The target is a peptide synthase from Legionella quinlivanii, possibly a single domain of it: MNTQQFNTLIADEEIPDGLIDSLQKCWLELFNSTSIDLNESFFHLGADSITVLKLLFRIQQQFGIRLVFRDIFENPTINLQAHLIKCKTHELS

The starting binder is a 121-residue nanobody (VHH): QVQLVESGGGLVQAGGSLRLSCAASGFIDNILQMRWYRQAPGKEREWVAAILVPTGITYYADSVKGRFTISRDNAKNTVYLQMNSLKPEDTAVYYCNVKVLIEPFDEEDYWGQGTQVTVSA

Predicted structure:
Amino acid sequence: MNTQQFNTLIADEEIPDGLIDSLQKCWLELFNSTSIDLNESFFHLGADSITVLKLLFRIQQQFGIRLVFRDIFENPTINLQAHLIKCKTHELS
Amino acid sequence: QVQLVESGGGLVQAGGSLRLSCAASGFIDNILQMRWYRQAPGKEREWVAAILVPTGITYYADSVKGRFTISRDNAKNTVYLQMNSLKPEDTAVYYCNVKVLIEPFDEEDYWGQGTQVTVSA
């Protein structure tokens, strides 16, 4: 994350410490990768519908947030998904 | 079933501190989040803070950031809310909530009875 991206995230809404790191770990495991750029598209990495389901469940397990397919299509990067998870954390089920 | 018991509410002067506790018991193996909400008279219930149990990540509403701290006893599924620098605006019934994973993509919320916090000027 460059300085401008970091400042933008802080200015809009503070991302909790460790959220991006934990979400990145989920992606790295799904793609068997050692590095993924925070603005890389989930779908550019070769994801299919099974990969999306695995991500949705990993997000549920790690963050307690129930997302749907549309959420991944509309928020295809780690940075976008981290913001979505933060916004949804306080919602009632 | 999960049972939640809150404690620690009371009357305190502005600038003072209180510590709320919420002990979870019953079927507690798959708790995903432990959260605090509050409801002041005539207002909607609002979220205050959360801790993600698997990761330890904490979240706060802007109105309490820097003054309140959520924490969890690692061994006992008990969540705490340390409330410092209390203001009359913090007066509310505070509710504990836990979110539990039932099955993949199936979650349930459980609520405590609430504990009254009153902050006098």

The site combines helical target residues, including L56, F57, Q60 through F63, K86 and T89, with loop residues around P16, from G64 to R66, and from H90 to S93. The binder's CDR3 lies against F57, Q60 and R66, its CDR1 against Q61 to G64, and its CDR2 between P16 and F63. Its framework meets the target's C-terminal tail.

All structures and binding effects here are computed predictions, not measurements. Numbering runs sequentially along each chain rather than by an antibody scheme. Each mutant is compared with the parent sequence, meaning the best design up to that point.

## Glycine at 32

With L to G at position 32, the predicted better binder of the two is the parent sequence. The CDR1 leucine rests against target Q61 and G64, and the mutant yields no reliable pose. Glycine probably leaves that surface uncovered and may also loosen the loop.

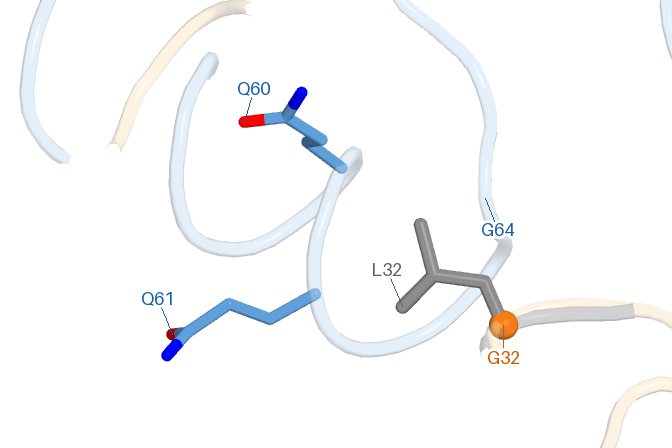
L to G at position 32, overlaid on the parent's pose near Q60, Q61 and G64, with the old side chain gray, the new one orange and target residues blue. In every panel, a dashed line is a polar contact in that particular model; the text counts only contacts that most of the models share.

## Phenylalanine at 101

The mutant with L to F at position 101 is predicted to bind far worse than its parent. In CDR3, L101 lies against target Q60. Phenylalanine cannot be placed with confidence, perhaps because a rigid ring is too bulky here despite being hydrophobic like leucine.

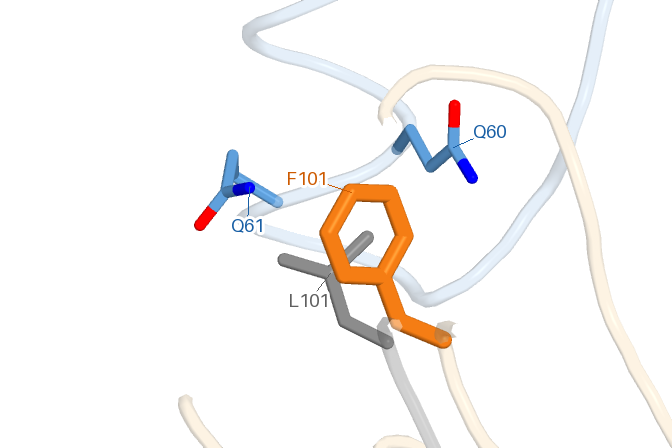
L to F at position 101, beside target Q60 and Q61.

## Arginine at 54, alanine at 99

Combining P to R at position 54 with K to A at position 99 seems, in the model, to make binding much weaker. In CDR2, P54 only grazes target Q61 and Q62, while K99 in CDR3 hydrogen-bonds to the backbone of target G64. No dependable complex emerges. Either the large new cation or the missing hydrogen-bond donor could be responsible.

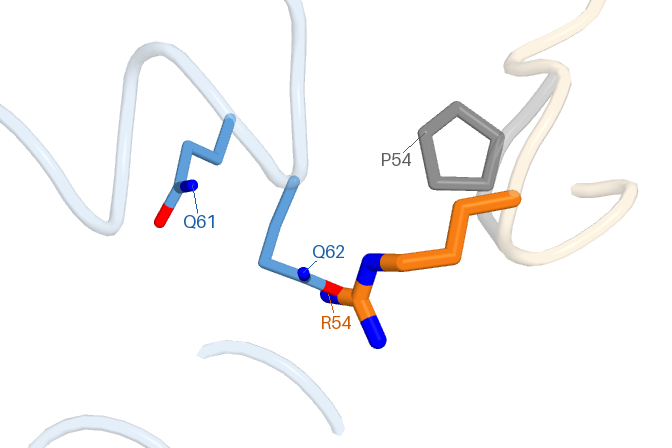
P to R at position 54, overlaid on the parent's pose near target Q61 and Q62.

## Valine at 55, aspartate at 107

With T to V at position 55 and E to D at position 107, binding is expected to strengthen. In CDR2, threonine touches target Q62, whereas the nonpolar valine also reaches F63. In CDR3, the shorter acid keeps a hydrogen bond to target Q60 and trades packing there for packing and a salt bridge with R66.

Nearby, binder Y37 gains a hydrogen bond to the target's E91 backbone, while K99, F105 and D109 each lose one involving backbone atoms. Both mutations make chemical sense, but their contributions cannot be separated. Both enter the parent sequence.

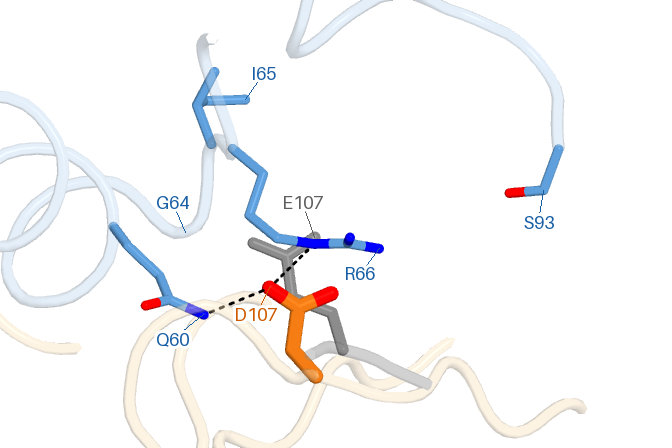
E to D at position 107, among target Q60, G64, I65, R66 and S93.

## Asparagine at 35

After R to N at position 35, the parent sequence is by far the better predicted binder. In this parent, R35 of CDR1 hydrogen-bonds to target S93. The mutant's placement is uncertain. Asparagine can donate hydrogen bonds too, but it likely lacks the reach, and perhaps the charge, to hold the tail.

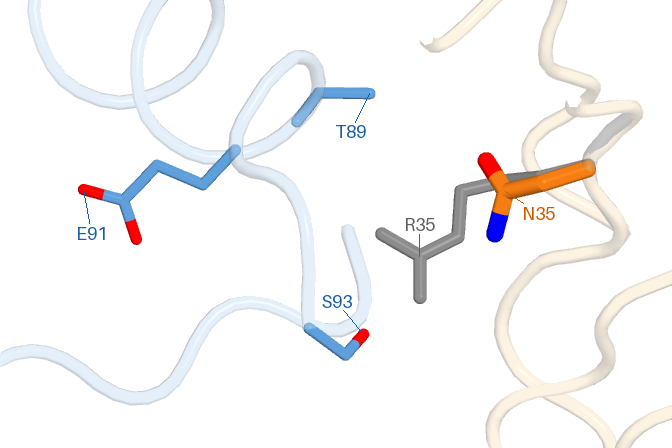
R to N at position 35, overlaid on the parent's pose near target T89, E91 and S93.

## Isoleucine at 32

The mutant with L to I at position 32 is judged a worse binder in the prediction. Isoleucine keeps leucine's contact with target G64 but loses Q61, and a recovered hydrogen bond from the binder's F105 backbone to target R66 does not compensate. The two residues are isomers, so shape appears to matter as well as hydrophobicity.

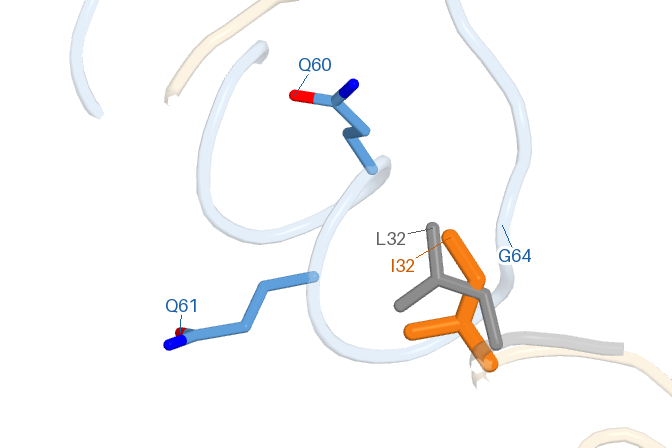
L to I at position 32, beside target Q60, Q61 and G64.

## Threonine at 107

Changing D to T at position 107 appears to weaken modelled binding greatly. Aspartate hydrogen-bonds to target Q60 and pairs with R66, while the threonine mutant has no trustworthy pose. A neutral hydroxyl cannot form the salt bridge, which suggests that negative charge matters here.

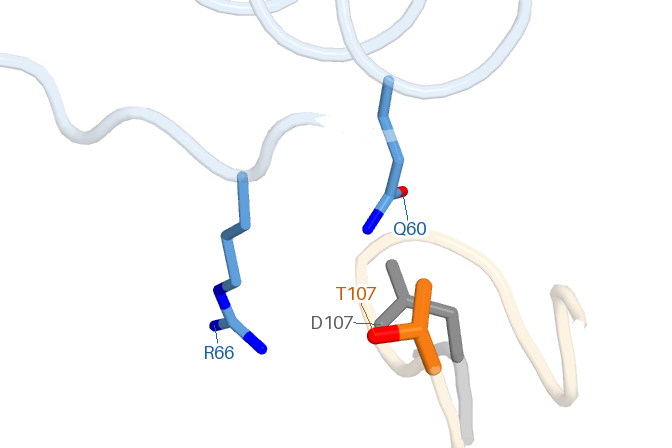
D to T at position 107, beside target Q60 and R66.

## Arginine at 55

When V to R at position 55 is applied, predicted binding falls sharply. Valine sits against target Q62 and F63, and with arginine the model settles on no convincing arrangement. A long, charged side chain probably suits this partly aromatic patch poorly.

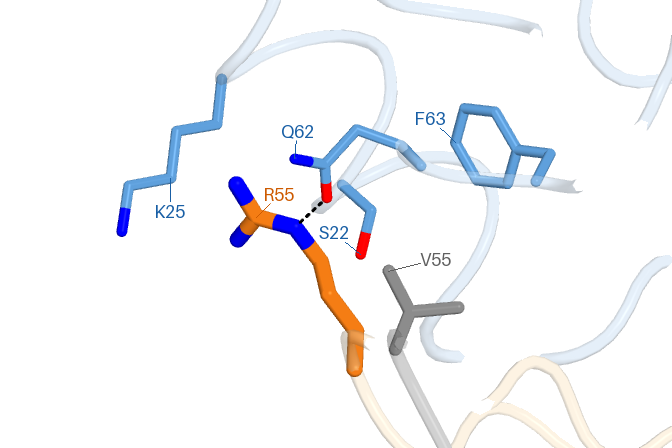
V to R at position 55, near target S22, K25, Q62 and F63.

## Phenylalanine at 101, serine at 107

Between the parent and a mutant with L to F at position 101 and D to S at position 107, the prediction strongly favors the parent. The mutations alter both CDR3 side chains that meet target Q60 and remove the charge facing R66, leaving no reliable pose. F101 was already unfavorable alone in the starting design, so serine's share is unknown.

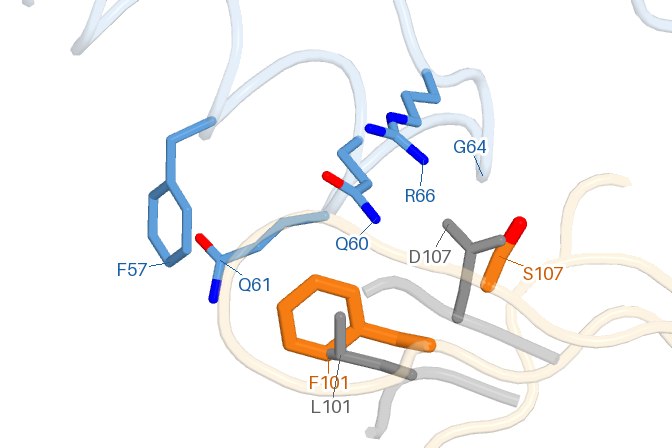
L to F at position 101 and D to S at position 107, near target F57, Q60, Q61, G64 and R66.

## Tyrosine at 32, proline at 101

The mutant with L to Y at position 32 and L to P at position 101 is computed to bind far worse. The leucines cover target Q61 and G64, and Q60, respectively, and their replacements cannot be positioned confidently. Tyrosine may crowd the helix end, proline may distort CDR3, or both.

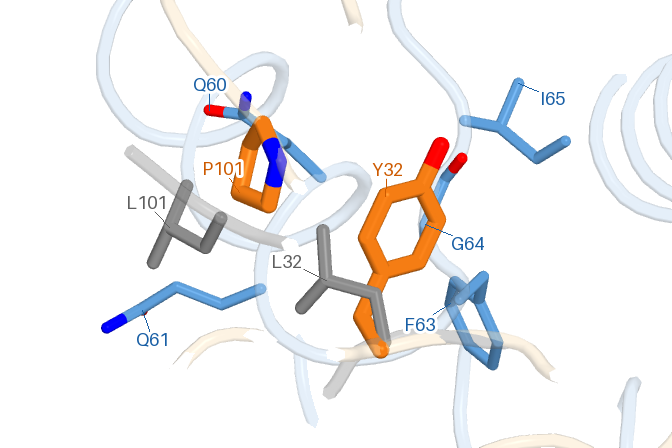
L to Y at position 32 and L to P at position 101, overlaid on the parent's pose near target Q60, Q61 and F63 to I65.

## Threonine at 32

With L to T at position 32, the modelled binder seems to hold the target less strongly. Like isoleucine, threonine retains target G64 and loses Q61. Other contacts shift both ways: binder L101 gains target F57, while Y37 loses its bond to the E91 backbone. Side chains that branch close to the backbone apparently cannot match leucine's reach.

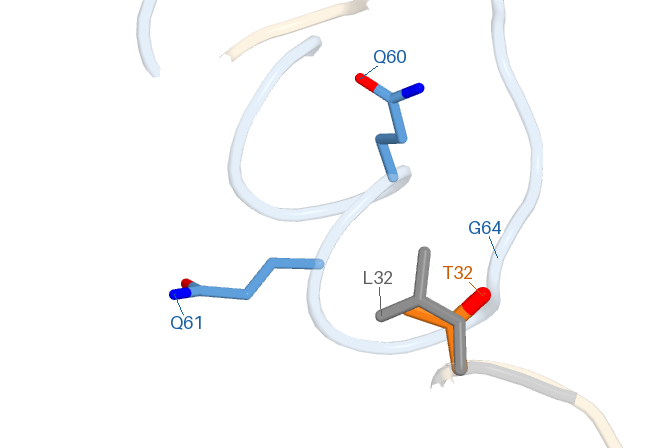
L to T at position 32, beside target Q60, Q61 and G64.

## Valine at 58, proline at 106

Applying T to V at position 58 and D to P at position 106 is expected to weaken binding severely. T58 in CDR2 only brushes target P16, and D106 in CDR3 only brushes Q60 and R66. Such faint contacts do not explain why the pose becomes uncertain. Proline might bend the loop between F105 and D107, but neither mutation is tested alone.

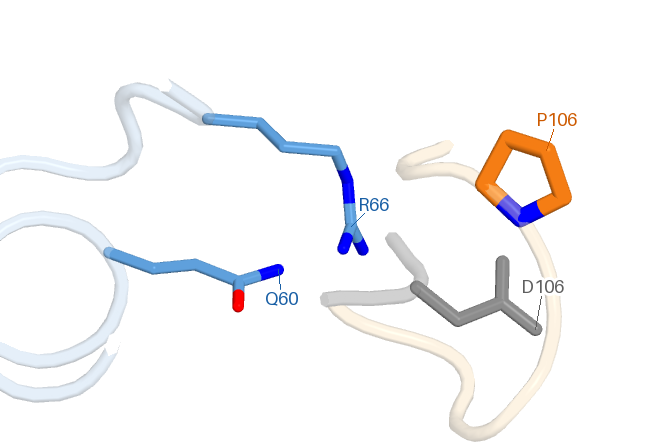
D to P at position 106, beside target Q60 and R66.

## Glycine at 32, glutamate at 106

Against a mutant with L to G at position 32 and D to E at position 106, the parent is predicted to be much the better binder. Glycine gives up leucine's packing on target Q61 and G64, merely skimming F63 and G64. Position 106 goes from marginal contact to a hydrogen bond between its backbone and target R66, while binder P104 loses target F57. Glycine's earlier result makes it a suspect, though glutamate may contribute.

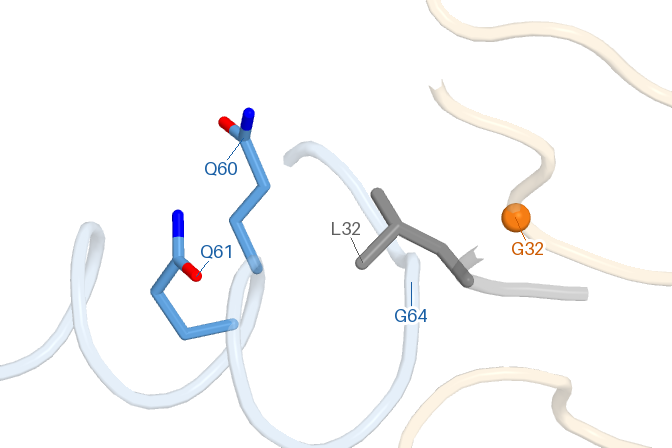
L to G at position 32, beside target Q60, Q61 and G64.

## Alanine at 54

The mutant with P to A at position 54 is predicted to bind better. Proline in this parent and alanine both rest on target Q62, so the differences lie elsewhere. Binder L32 adds target Q60, K99 gains a hydrogen bond to the E91 backbone, and Y37 moves its bond from the backbone of E91 to that of H90. Removing proline's constraint may let the binder settle more closely. A54 joins the parent sequence.

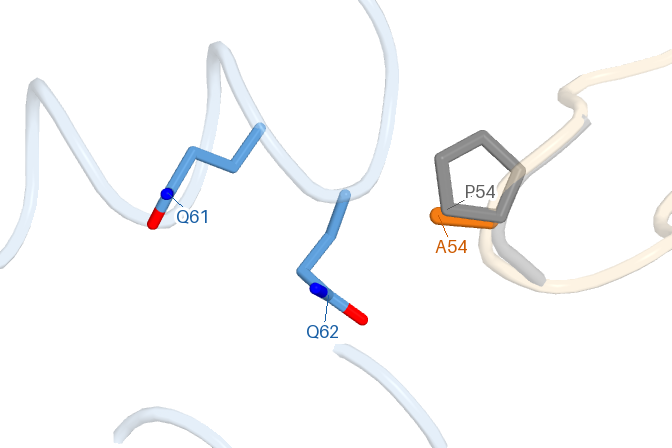
P to A at position 54, beside target Q61 and Q62.

## Isoleucine at 58

With T to I at position 58, modelled binding seems about as strong as the parent's. Threonine hardly reaches target P16, and isoleucine makes no consistent target contact, so the added hydrophobic surface probably goes unused. Binder Y37 regains its bond to target E91, while L32 loses Q60 and K99 loses its bonds to the tail. The parent keeps T58.

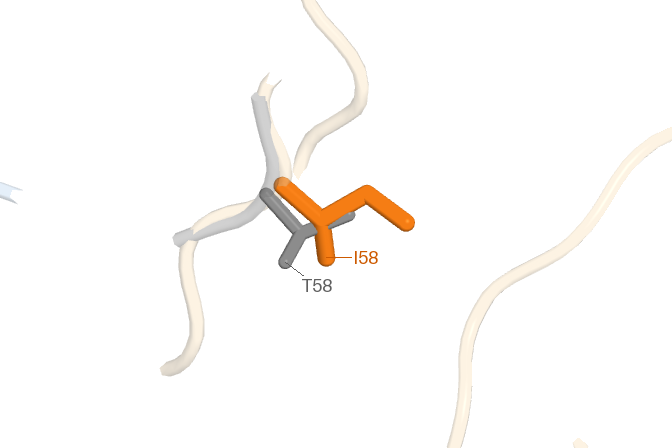
T to I at position 58, with no target residue close enough to draw.

## Serine at 52

When L to S at position 52 is applied, binding should strengthen, according to the prediction. The CDR2 leucine only packs against target F63, whereas serine keeps that contact and hydrogen-bonds to the F63 backbone. Its smaller size may also let neighbors approach: binder I57 reaches F63, W47 reaches T89, and Q33 trades a hydrogen bond to the G64 backbone for one to T89. Binder K99 loses its bond to target S93. S52 is carried forward.

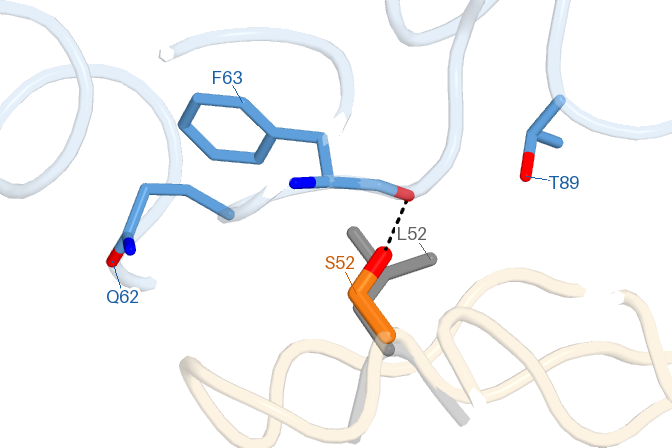
L to S at position 52, near target Q62, F63 and T89.

## The resulting design

The best design overall carries S52, A54, V55 and D107: QVQLVESGGGLVQAGGSLRLSCAASGFIDNILQMRWYRQAPGKEREWVAAISVAVGITYYADSVKGRFTISRDNAKNTVYLQMNSLKPEDTAVYYCNVKVLIEPFDDEDYWGQGTQVTVSA

It is predicted to bind far better than the starting design, with a confidently modelled interface.

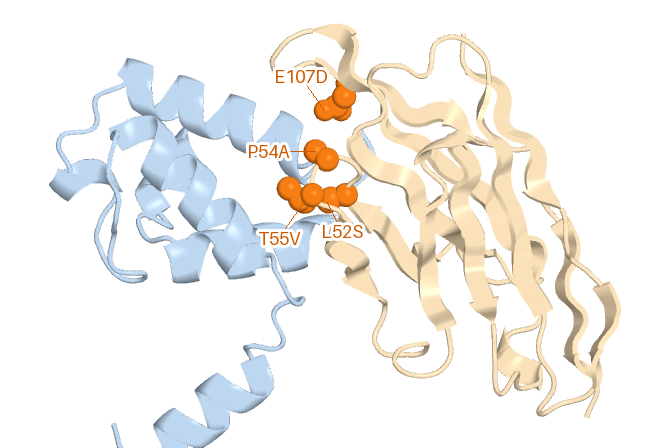
The final complex, with the target pale blue, the binder pale orange and side chains that differ from the start as orange spheres.

## What the target favors

Around target Q62 and F63, the predictions favor compact CDR2 side chains: serine at 52 to bond with the backbone, alanine at 54, and valine at 55, whose benefit is seen only together with D107. At target Q60, Q61 and G64, they favor leucines at binder positions 32 and 101. Target R66 appears to want an acid at 107, and the tail a long donor, arginine, at 35.

The modelled interface also rests on contacts not tested individually. Binder Q33 and K99 bond to the target backbone at F63 and G64, F105 covers L53, L56 and F57, I57 and Y59 cover P16, and Y37, W47, D109 and W111 hold the tail. Binder D62 and K65 sit near like charges on target E14 and K86, with unknown effect.

The predictions argue against glycine, isoleucine or threonine at 32, phenylalanine at 101, arginine at 55, asparagine at 35 and loss of the charge at 107. Prolines in CDR3 at 101 or 106 are suspect, though seen only in double mutants, and extra hydrophobic bulk at 58 brings no predicted gain.